Student: What is the target, and where does the antibody sit on it?

Tutor: It is an antirestriction protein from Alphaproteobacteria. The site is a helical surface where hydrophobic side chains lie among polar and charged ones.

Student: The target sequence is: MTLPPKIEANLVPEDQRLSVLPHFFGFAQMLRAEALTFGYMAKLSIDYTGGYWHYYKLDNGGFYMAPAIDTPMRVEWIGNGYQGTMSSDAAGIVATLFAINQLADELRTDAMVELYHALLDFGTEHAEQAAILSAID

The starting antibody Fv is: VH: EVQLVQSGAEVKKPGSSVKVSCKASGGTFRNSLISWVRQAPGQGLEWMGAIFLYYDNINYAQKFQGRVTITADESTSTAYMELSSLRSEDTAVYYCARQDANEDTPTYWGQGTLVTVSS VL: NFMLTQPHSVSESPGKTVTISCTRSSGSLEGVTFQWYQQRPGSAPTTVIYEDDKRPSGVPDRFSGSIDSSSNSASLTISGLKTEDEADYYCQSFDDVKFKGVFGGGTKLTVL

How should I read what follows?

Tutor: All structures and outcomes are computed predictions, so real binding may differ. Residues are numbered sequentially along each chain, without an antibody numbering scheme, and the site lies between target Leu18 and Glu34. Each variant is compared with its parent, the best design so far.

Student: Heavy-chain Tyr55, in CDR-H2, rests against target Leu18 and Met30. Does Tyr55→Leu sacrifice binding strength?

Tutor: Yes, predicted strength is sacrificed, so tyrosine stays. Leucine still meets target Leu18 but loses Met30, probably because it is too short to span the two.

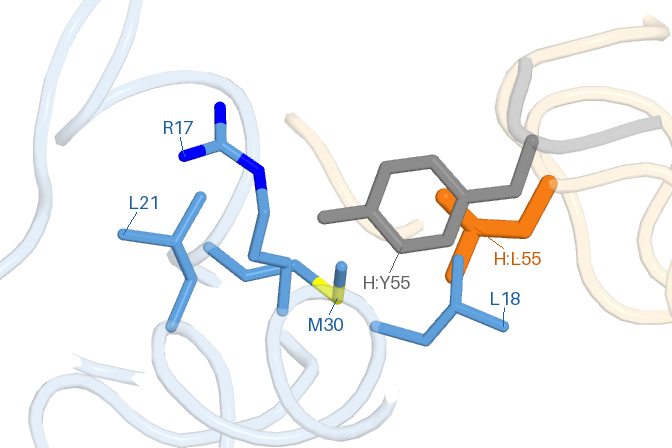
Heavy-chain Tyr55→Leu, with the old side chain in gray, the new one in orange, and target Arg17, Leu18, Leu21 and Met30 in blue. In every panel, a dashed line is a polar contact in that particular model; the discussion ignores those that don't recur across predictions.

Student: Heavy-chain Ala101, in CDR-H3, nestles against target Phe27, Met30 and Leu31, and its backbone hydrogen-bonds to those of Met30 and Leu31. What's the effect of Ala101→Val on binding?

Tutor: Negative, and strongly so in the prediction. The complex can't be modelled reliably, so the new contacts are unknown. With the backbones this close, there may be no room for a branched side chain.

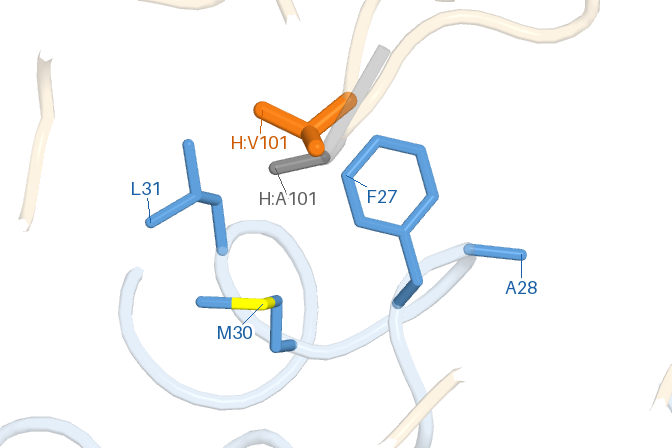
Heavy-chain Ala101→Val beside target Phe27, Ala28, Met30 and Leu31.

Student: Heavy-chain Gln99, in CDR-H3, touches target Phe27, while heavy-chain Tyr55 spans target Leu18 and Met30. Say whether Tyr55→Met with Gln99→Trp raises binding.

Tutor: It doesn't; it lowers predicted binding sharply and leaves the antibody's placement uncertain. Losing a rigid ring or crowding target Phe27 with tryptophan could be responsible, but the effects can't be separated.

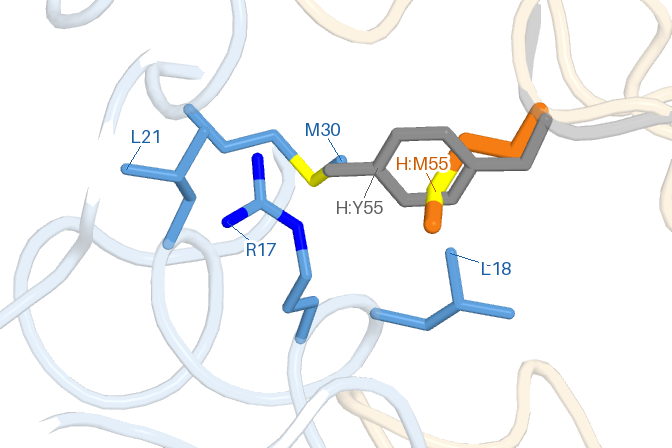
Heavy-chain Tyr55→Met, with the variant laid onto the parent's pose, near target Arg17, Leu18, Leu21 and Met30.

Student: Heavy-chain Asp100, in CDR-H3, only grazes target Phe27 and Ala28. Would you expect Asp100→Val to help the antibody engage?

Tutor: No, it is expected to hinder engagement severely, and no dependable complex emerges. Such faint contacts don't explain the loss. Perhaps aspartate supports the loop's shape in a way valine can't.

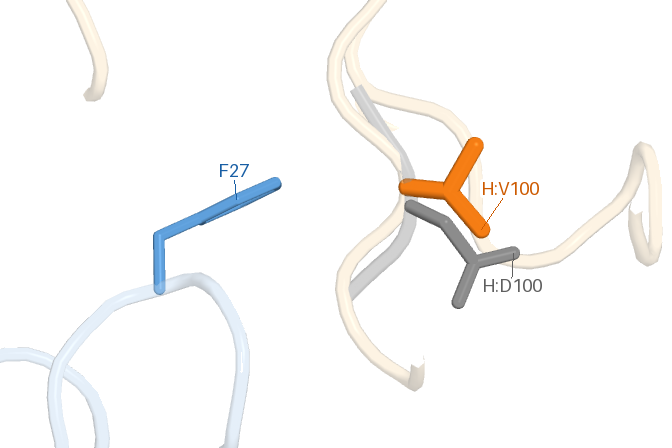
Heavy-chain Asp100→Val with target Phe27.

Student: Back at heavy-chain Tyr55, lying on target Leu18 and Met30, is the Tyr55→Arg variant a stronger binder?

Tutor: No, it's predicted to be far weaker, with no convincing fit to the target. Arginine has reach, but its charge is probably costly to bury against those hydrophobic side chains.

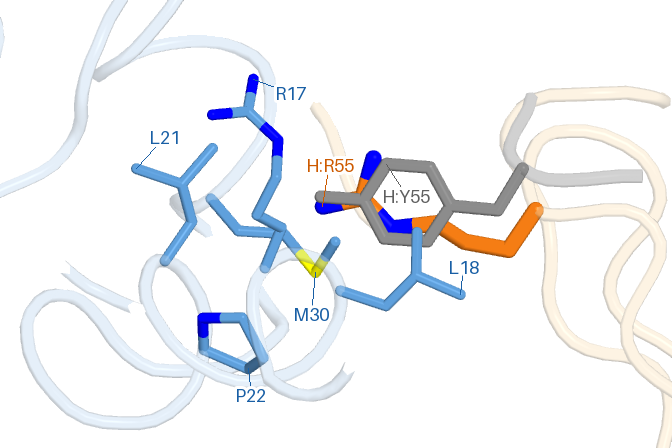
Heavy-chain Tyr55→Arg among target Arg17, Leu18, Leu21, Pro22 and Met30.

Student: Does heavy-chain Ala101→Trp, where alanine tucks against target Phe27, Met30 and Leu31, sacrifice strength?

Tutor: Yes, a great deal of predicted strength is lost, and the binding geometry is unresolved. As with valine, extra bulk likely stops the loop from approaching closely.

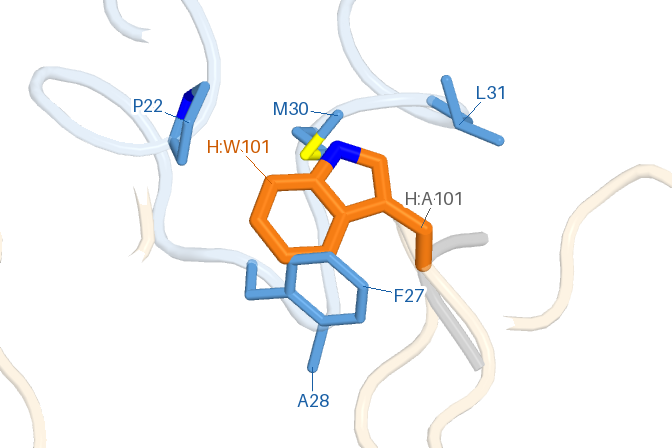
Heavy-chain Ala101→Trp, with the variant laid onto the parent's pose, near target Pro22, Phe27, Ala28, Met30 and Leu31.

Student: Take heavy-chain Ala101→Leu, at that same spot, together with light-chain Val97→Thr, in CDR-L3, where valine touches target Ser19. What's the effect?

Tutor: Negative, by a wide computed margin, and there is no trustworthy structure to inspect. Leucine fits the pattern of larger residues faring badly in place of heavy-chain Ala101, though the light-chain swap may contribute.

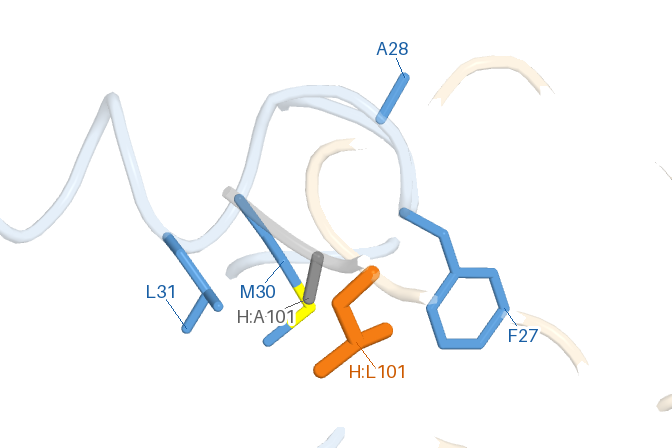
Heavy-chain Ala101→Leu beside target Phe27, Ala28, Met30 and Leu31.

Student: Light-chain Phe94, in CDR-L3, leans on target Phe27. Say whether Phe94→Val raises binding.

Tutor: It doesn't; predicted binding is about flat, and the parent stays. Valine makes no lasting target contact. Light-chain Val97 also lets go of target Ser19, while light-chain Asp96 gains a hydrogen bond to target His23. These changes may offset each other, or the ring may simply contribute little.

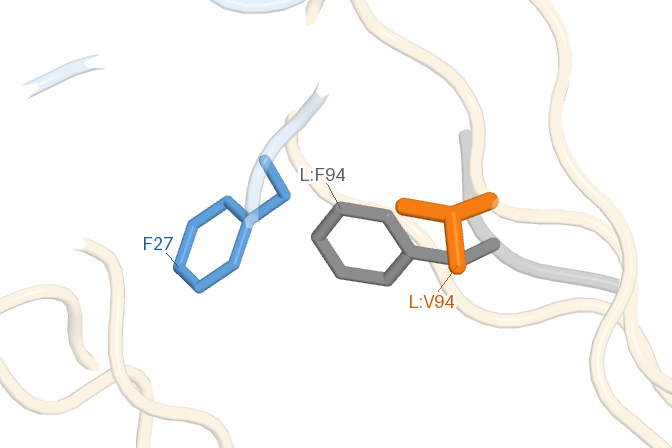
Light-chain Phe94→Val with target Phe27.

Student: Heavy-chain Asn57, in CDR-H2, has no consistent contact with the target in this parent. Would you expect Asn57→Leu to help?

Tutor: No, modelled engagement seems unaffected, so the swap isn't kept. Leucine finds no stable partner either, and added hydrophobicity presumably needs one to pay off. Heavy-chain Asn102 stops packing against target Arg32, and light-chain Phe94 leaves target Phe27, at little apparent cost.

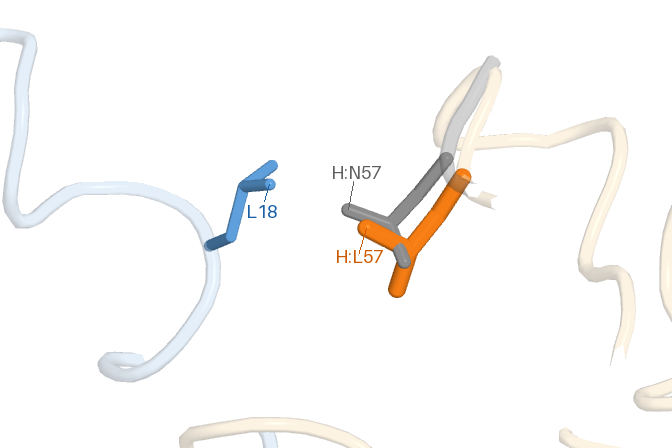
Heavy-chain Asn57→Leu with target Leu18.

Student: In CDR-H3, heavy-chain Gln99 touches target Phe27, while heavy-chain Pro106 has no regular target partner. Is the variant with Gln99→Arg and Pro106→Arg a stronger binder?

Tutor: Yes, it's predicted to be stronger, and it becomes the parent. Heavy-chain Arg99 still lies against target Phe27, while heavy-chain Arg106 makes no steady contact. Heavy-chain Thr105 now meets target Phe27 and Ala28, and light-chain Asp96 also reaches that phenylalanine. Meanwhile, heavy-chain Ala101 loses its backbone hydrogen bonds to the target, and heavy-chain Asn102 no longer packs against target Arg32.

The loop seems to settle differently around target Phe27. Arginine's long chain and flat, charged tip can suit an aromatic ring, but neither swap can be credited alone.

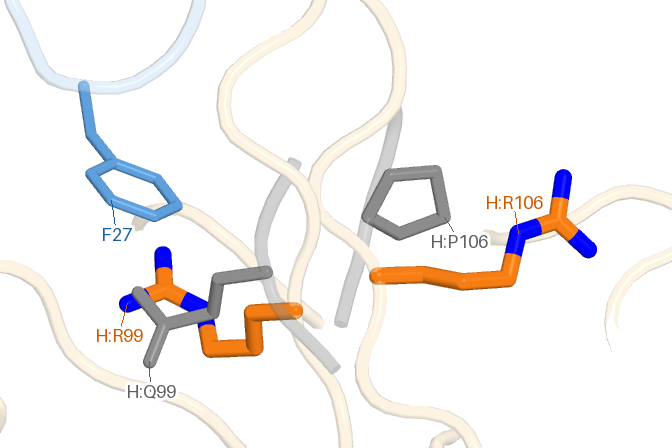
Heavy-chain Gln99→Arg and Pro106→Arg with target Phe27.

Student: In this parent, heavy-chain Asn102 in CDR-H3 just brushes target Ala28. Does Asn102→Ser sacrifice strength?

Tutor: No, predicted strength improves, and serine is carried forward with both arginines. It only skims target Phe27 and Ala28, so the contacts don't account for the gain. A smaller polar residue may sit more comfortably in the loop.

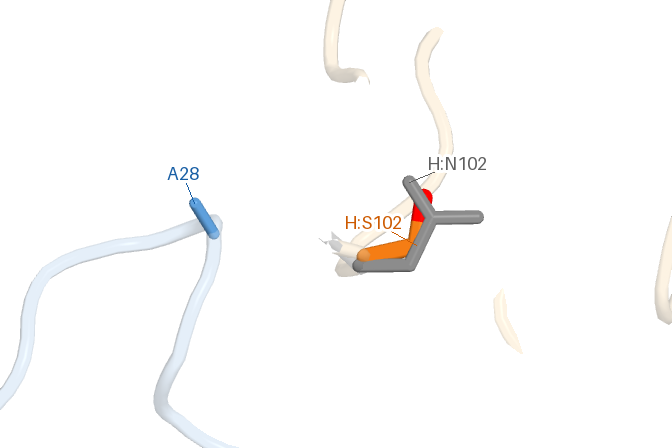
Heavy-chain Asn102→Ser with target Ala28.

Student: Heavy-chain Tyr55 still bridges target Leu18 and Met30. What does Tyr55→Trp do to binding?

Tutor: Negative is the prediction, so tyrosine remains. Tryptophan keeps those partners and adds target Leu21 and Pro22, while heavy-chain Phe52 picks up target Leu31. The wider contact doesn't explain the decline. The larger ring might fit with some strain, and touching more of the target needn't mean fitting it better.

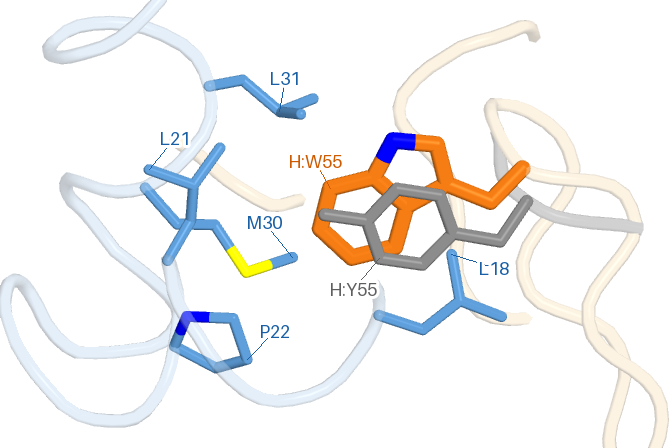
Heavy-chain Tyr55→Trp among target Leu18, Leu21, Pro22, Met30 and Leu31.

Student: Heavy-chain Asn57 now rests on target Leu18, and heavy-chain Arg99 on target Phe27. Say whether Asn57→Val with Arg99→Gly raises binding.

Tutor: It doesn't; computed binding falls steeply, with no clear docking position. Glycine removes the side chain that meets target Phe27 and may loosen the loop. The valine could matter too, since the tolerated leucine at that position belongs to a different parent.

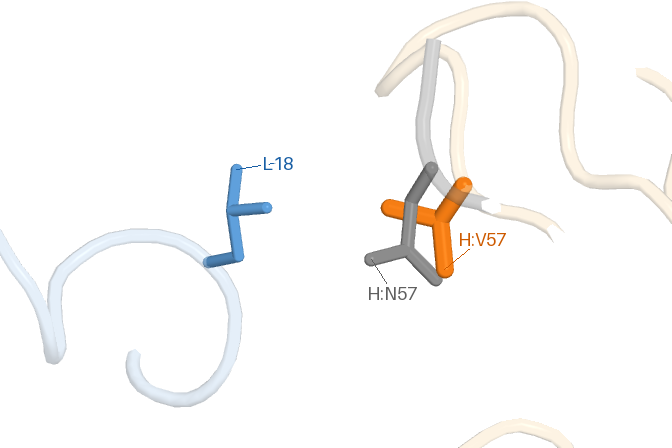
Heavy-chain Asn57→Val with target Leu18.

Student: Heavy-chain Leu33, in CDR-H1, and heavy-chain Arg99 both press on target Phe27. Would you expect Leu33→Phe with Arg99→Ile to help engagement?

Tutor: No, the pair is expected to hinder it greatly, and the modelled arrangement is too uncertain to read. A bigger ring and a branched side chain may distort the pocket around target Phe27, though either could be the main cause.

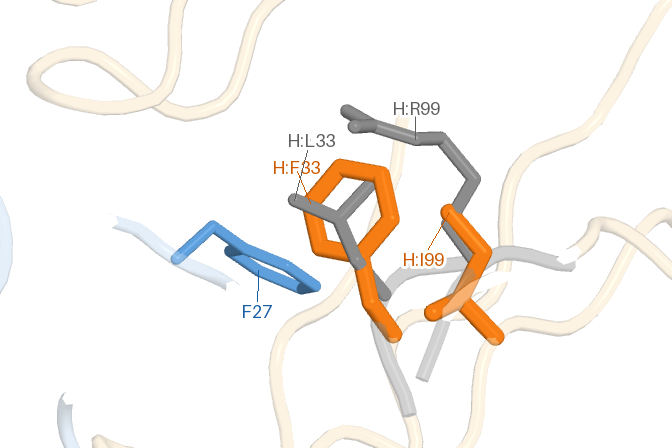
Heavy-chain Leu33→Phe and Arg99→Ile with target Phe27.

Student: Light-chain Gly31, in CDR-L1, has no persistent contact with the target. Is the Gly31→Asp variant a stronger binder?

Tutor: Yes, stronger in the prediction, and it becomes the parent. Aspartate lies against target His23 and hydrogen-bonds to it. Heavy-chain Ser102 also gains a backbone-to-backbone hydrogen bond with target Ala28, while light-chain Asp96 leaves target Phe27. A carboxylate is a good acceptor for a histidine ring's NH, so that pairing plausibly drives the gain.

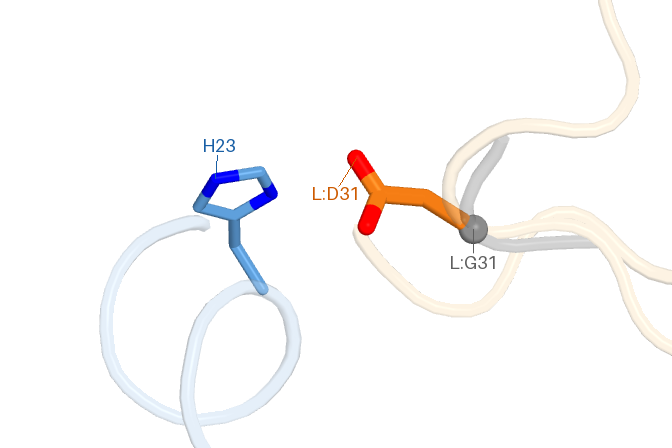
Light-chain Gly31→Asp with target His23.

Student: Light-chain Val97 now touches target Ser19, Pro22 and His23. Does Val97→Ser sacrifice strength?

Tutor: No, predicted strength is roughly preserved, though the parent keeps valine. Serine holds on to target Ser19 and Pro22 but loses His23, which light-chain Glu30 now touches. Light-chain Asp96 regains target Phe27, and heavy-chain Ser102 loses its backbone bond to target Ala28. Neighbors seem able to compensate for the smaller side chain.

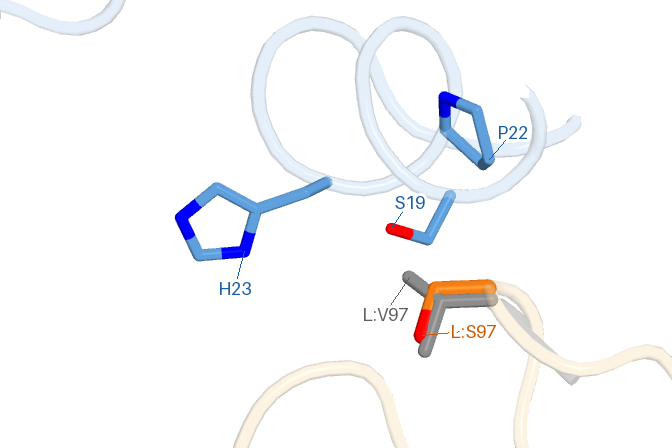
Light-chain Val97→Ser beside target Ser19, Pro22 and His23.

Student: What's the effect, of heavy-chain Tyr55→Ala, where the ring lies across target Leu18 and Met30?

Tutor: Negative, as modelled, so the swap is dropped. Alanine scarcely reaches target Leu18. Heavy-chain Asn57 loses that leucine, and heavy-chain Ser102 loses its backbone bond to target Ala28. Heavy-chain Tyr54 gains target Met30 and light-chain Asp96 gains target Phe27, but these apparently can't replace the ring.

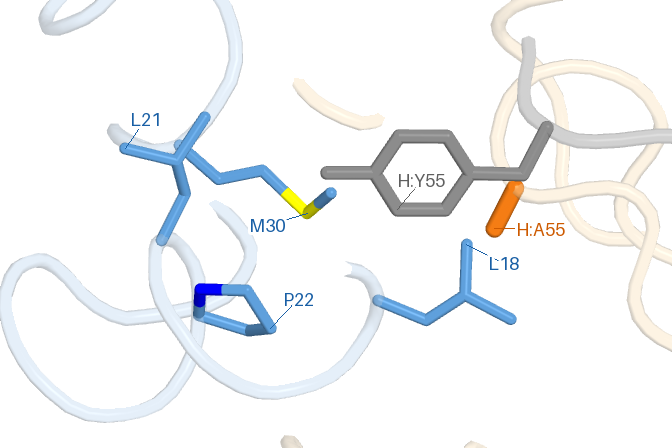
Heavy-chain Tyr55→Ala among target Leu18, Leu21, Pro22 and Met30.

Student: Which design comes out best overall?

Tutor: The one carrying heavy-chain Gln99→Arg, Asn102→Ser and Pro106→Arg, plus light-chain Gly31→Asp. It is predicted to bind far better than the start, and its interface is modelled with confidence.

Its sequence is: VH: EVQLVQSGAEVKKPGSSVKVSCKASGGTFRNSLISWVRQAPGQGLEWMGAIFLYYDNINYAQKFQGRVTITADESTSTAYMELSSLRSEDTAVYYCARRDASEDTRTYWGQGTLVTVSS VL: NFMLTQPHSVSESPGKTVTISCTRSSGSLEDVTFQWYQQRPGSAPTTVIYEDDKRPSGVPDRFSGSIDSSSNSASLTISGLKTEDEADYYCQSFDDVKFKGVFGGGTKLTVL

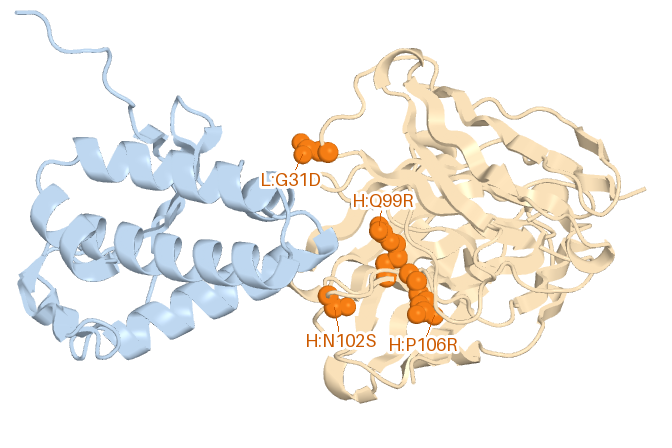
The whole final complex, with the target in pale blue, the antibody in pale orange, and side chains that differ from the start as orange spheres.

Student: So what does this target want from a binder?

Tutor: The predictions favor a close fit around target Phe27, Met30 and Leu31. Heavy-chain Leu33, Phe52, Arg99, Ala101 and Thr105 surround the phenylalanine together with light-chain Phe99. Heavy-chain Asn31 and Tyr54 cover target Leu31, and that tyrosine hydrogen-bonds to target Glu34.

On the heavy chain, they favor tiny alanine at 101, small polar serine at 102, and the arginines at 99 and 106 as a pair. Tyrosine at 55, spanning target Leu18 and Met30, does better than the smaller, larger and charged replacements tried. On the light chain, they favor aspartate at 31 to pair with target His23, while 94 and 97 tolerate smaller residues.

They argue against bulk at heavy-chain 101, arginine at heavy-chain 55 and valine in place of heavy-chain Asp100. Tryptophan, glycine and isoleucine at heavy-chain 99 also look risky, though each appears only alongside another swap.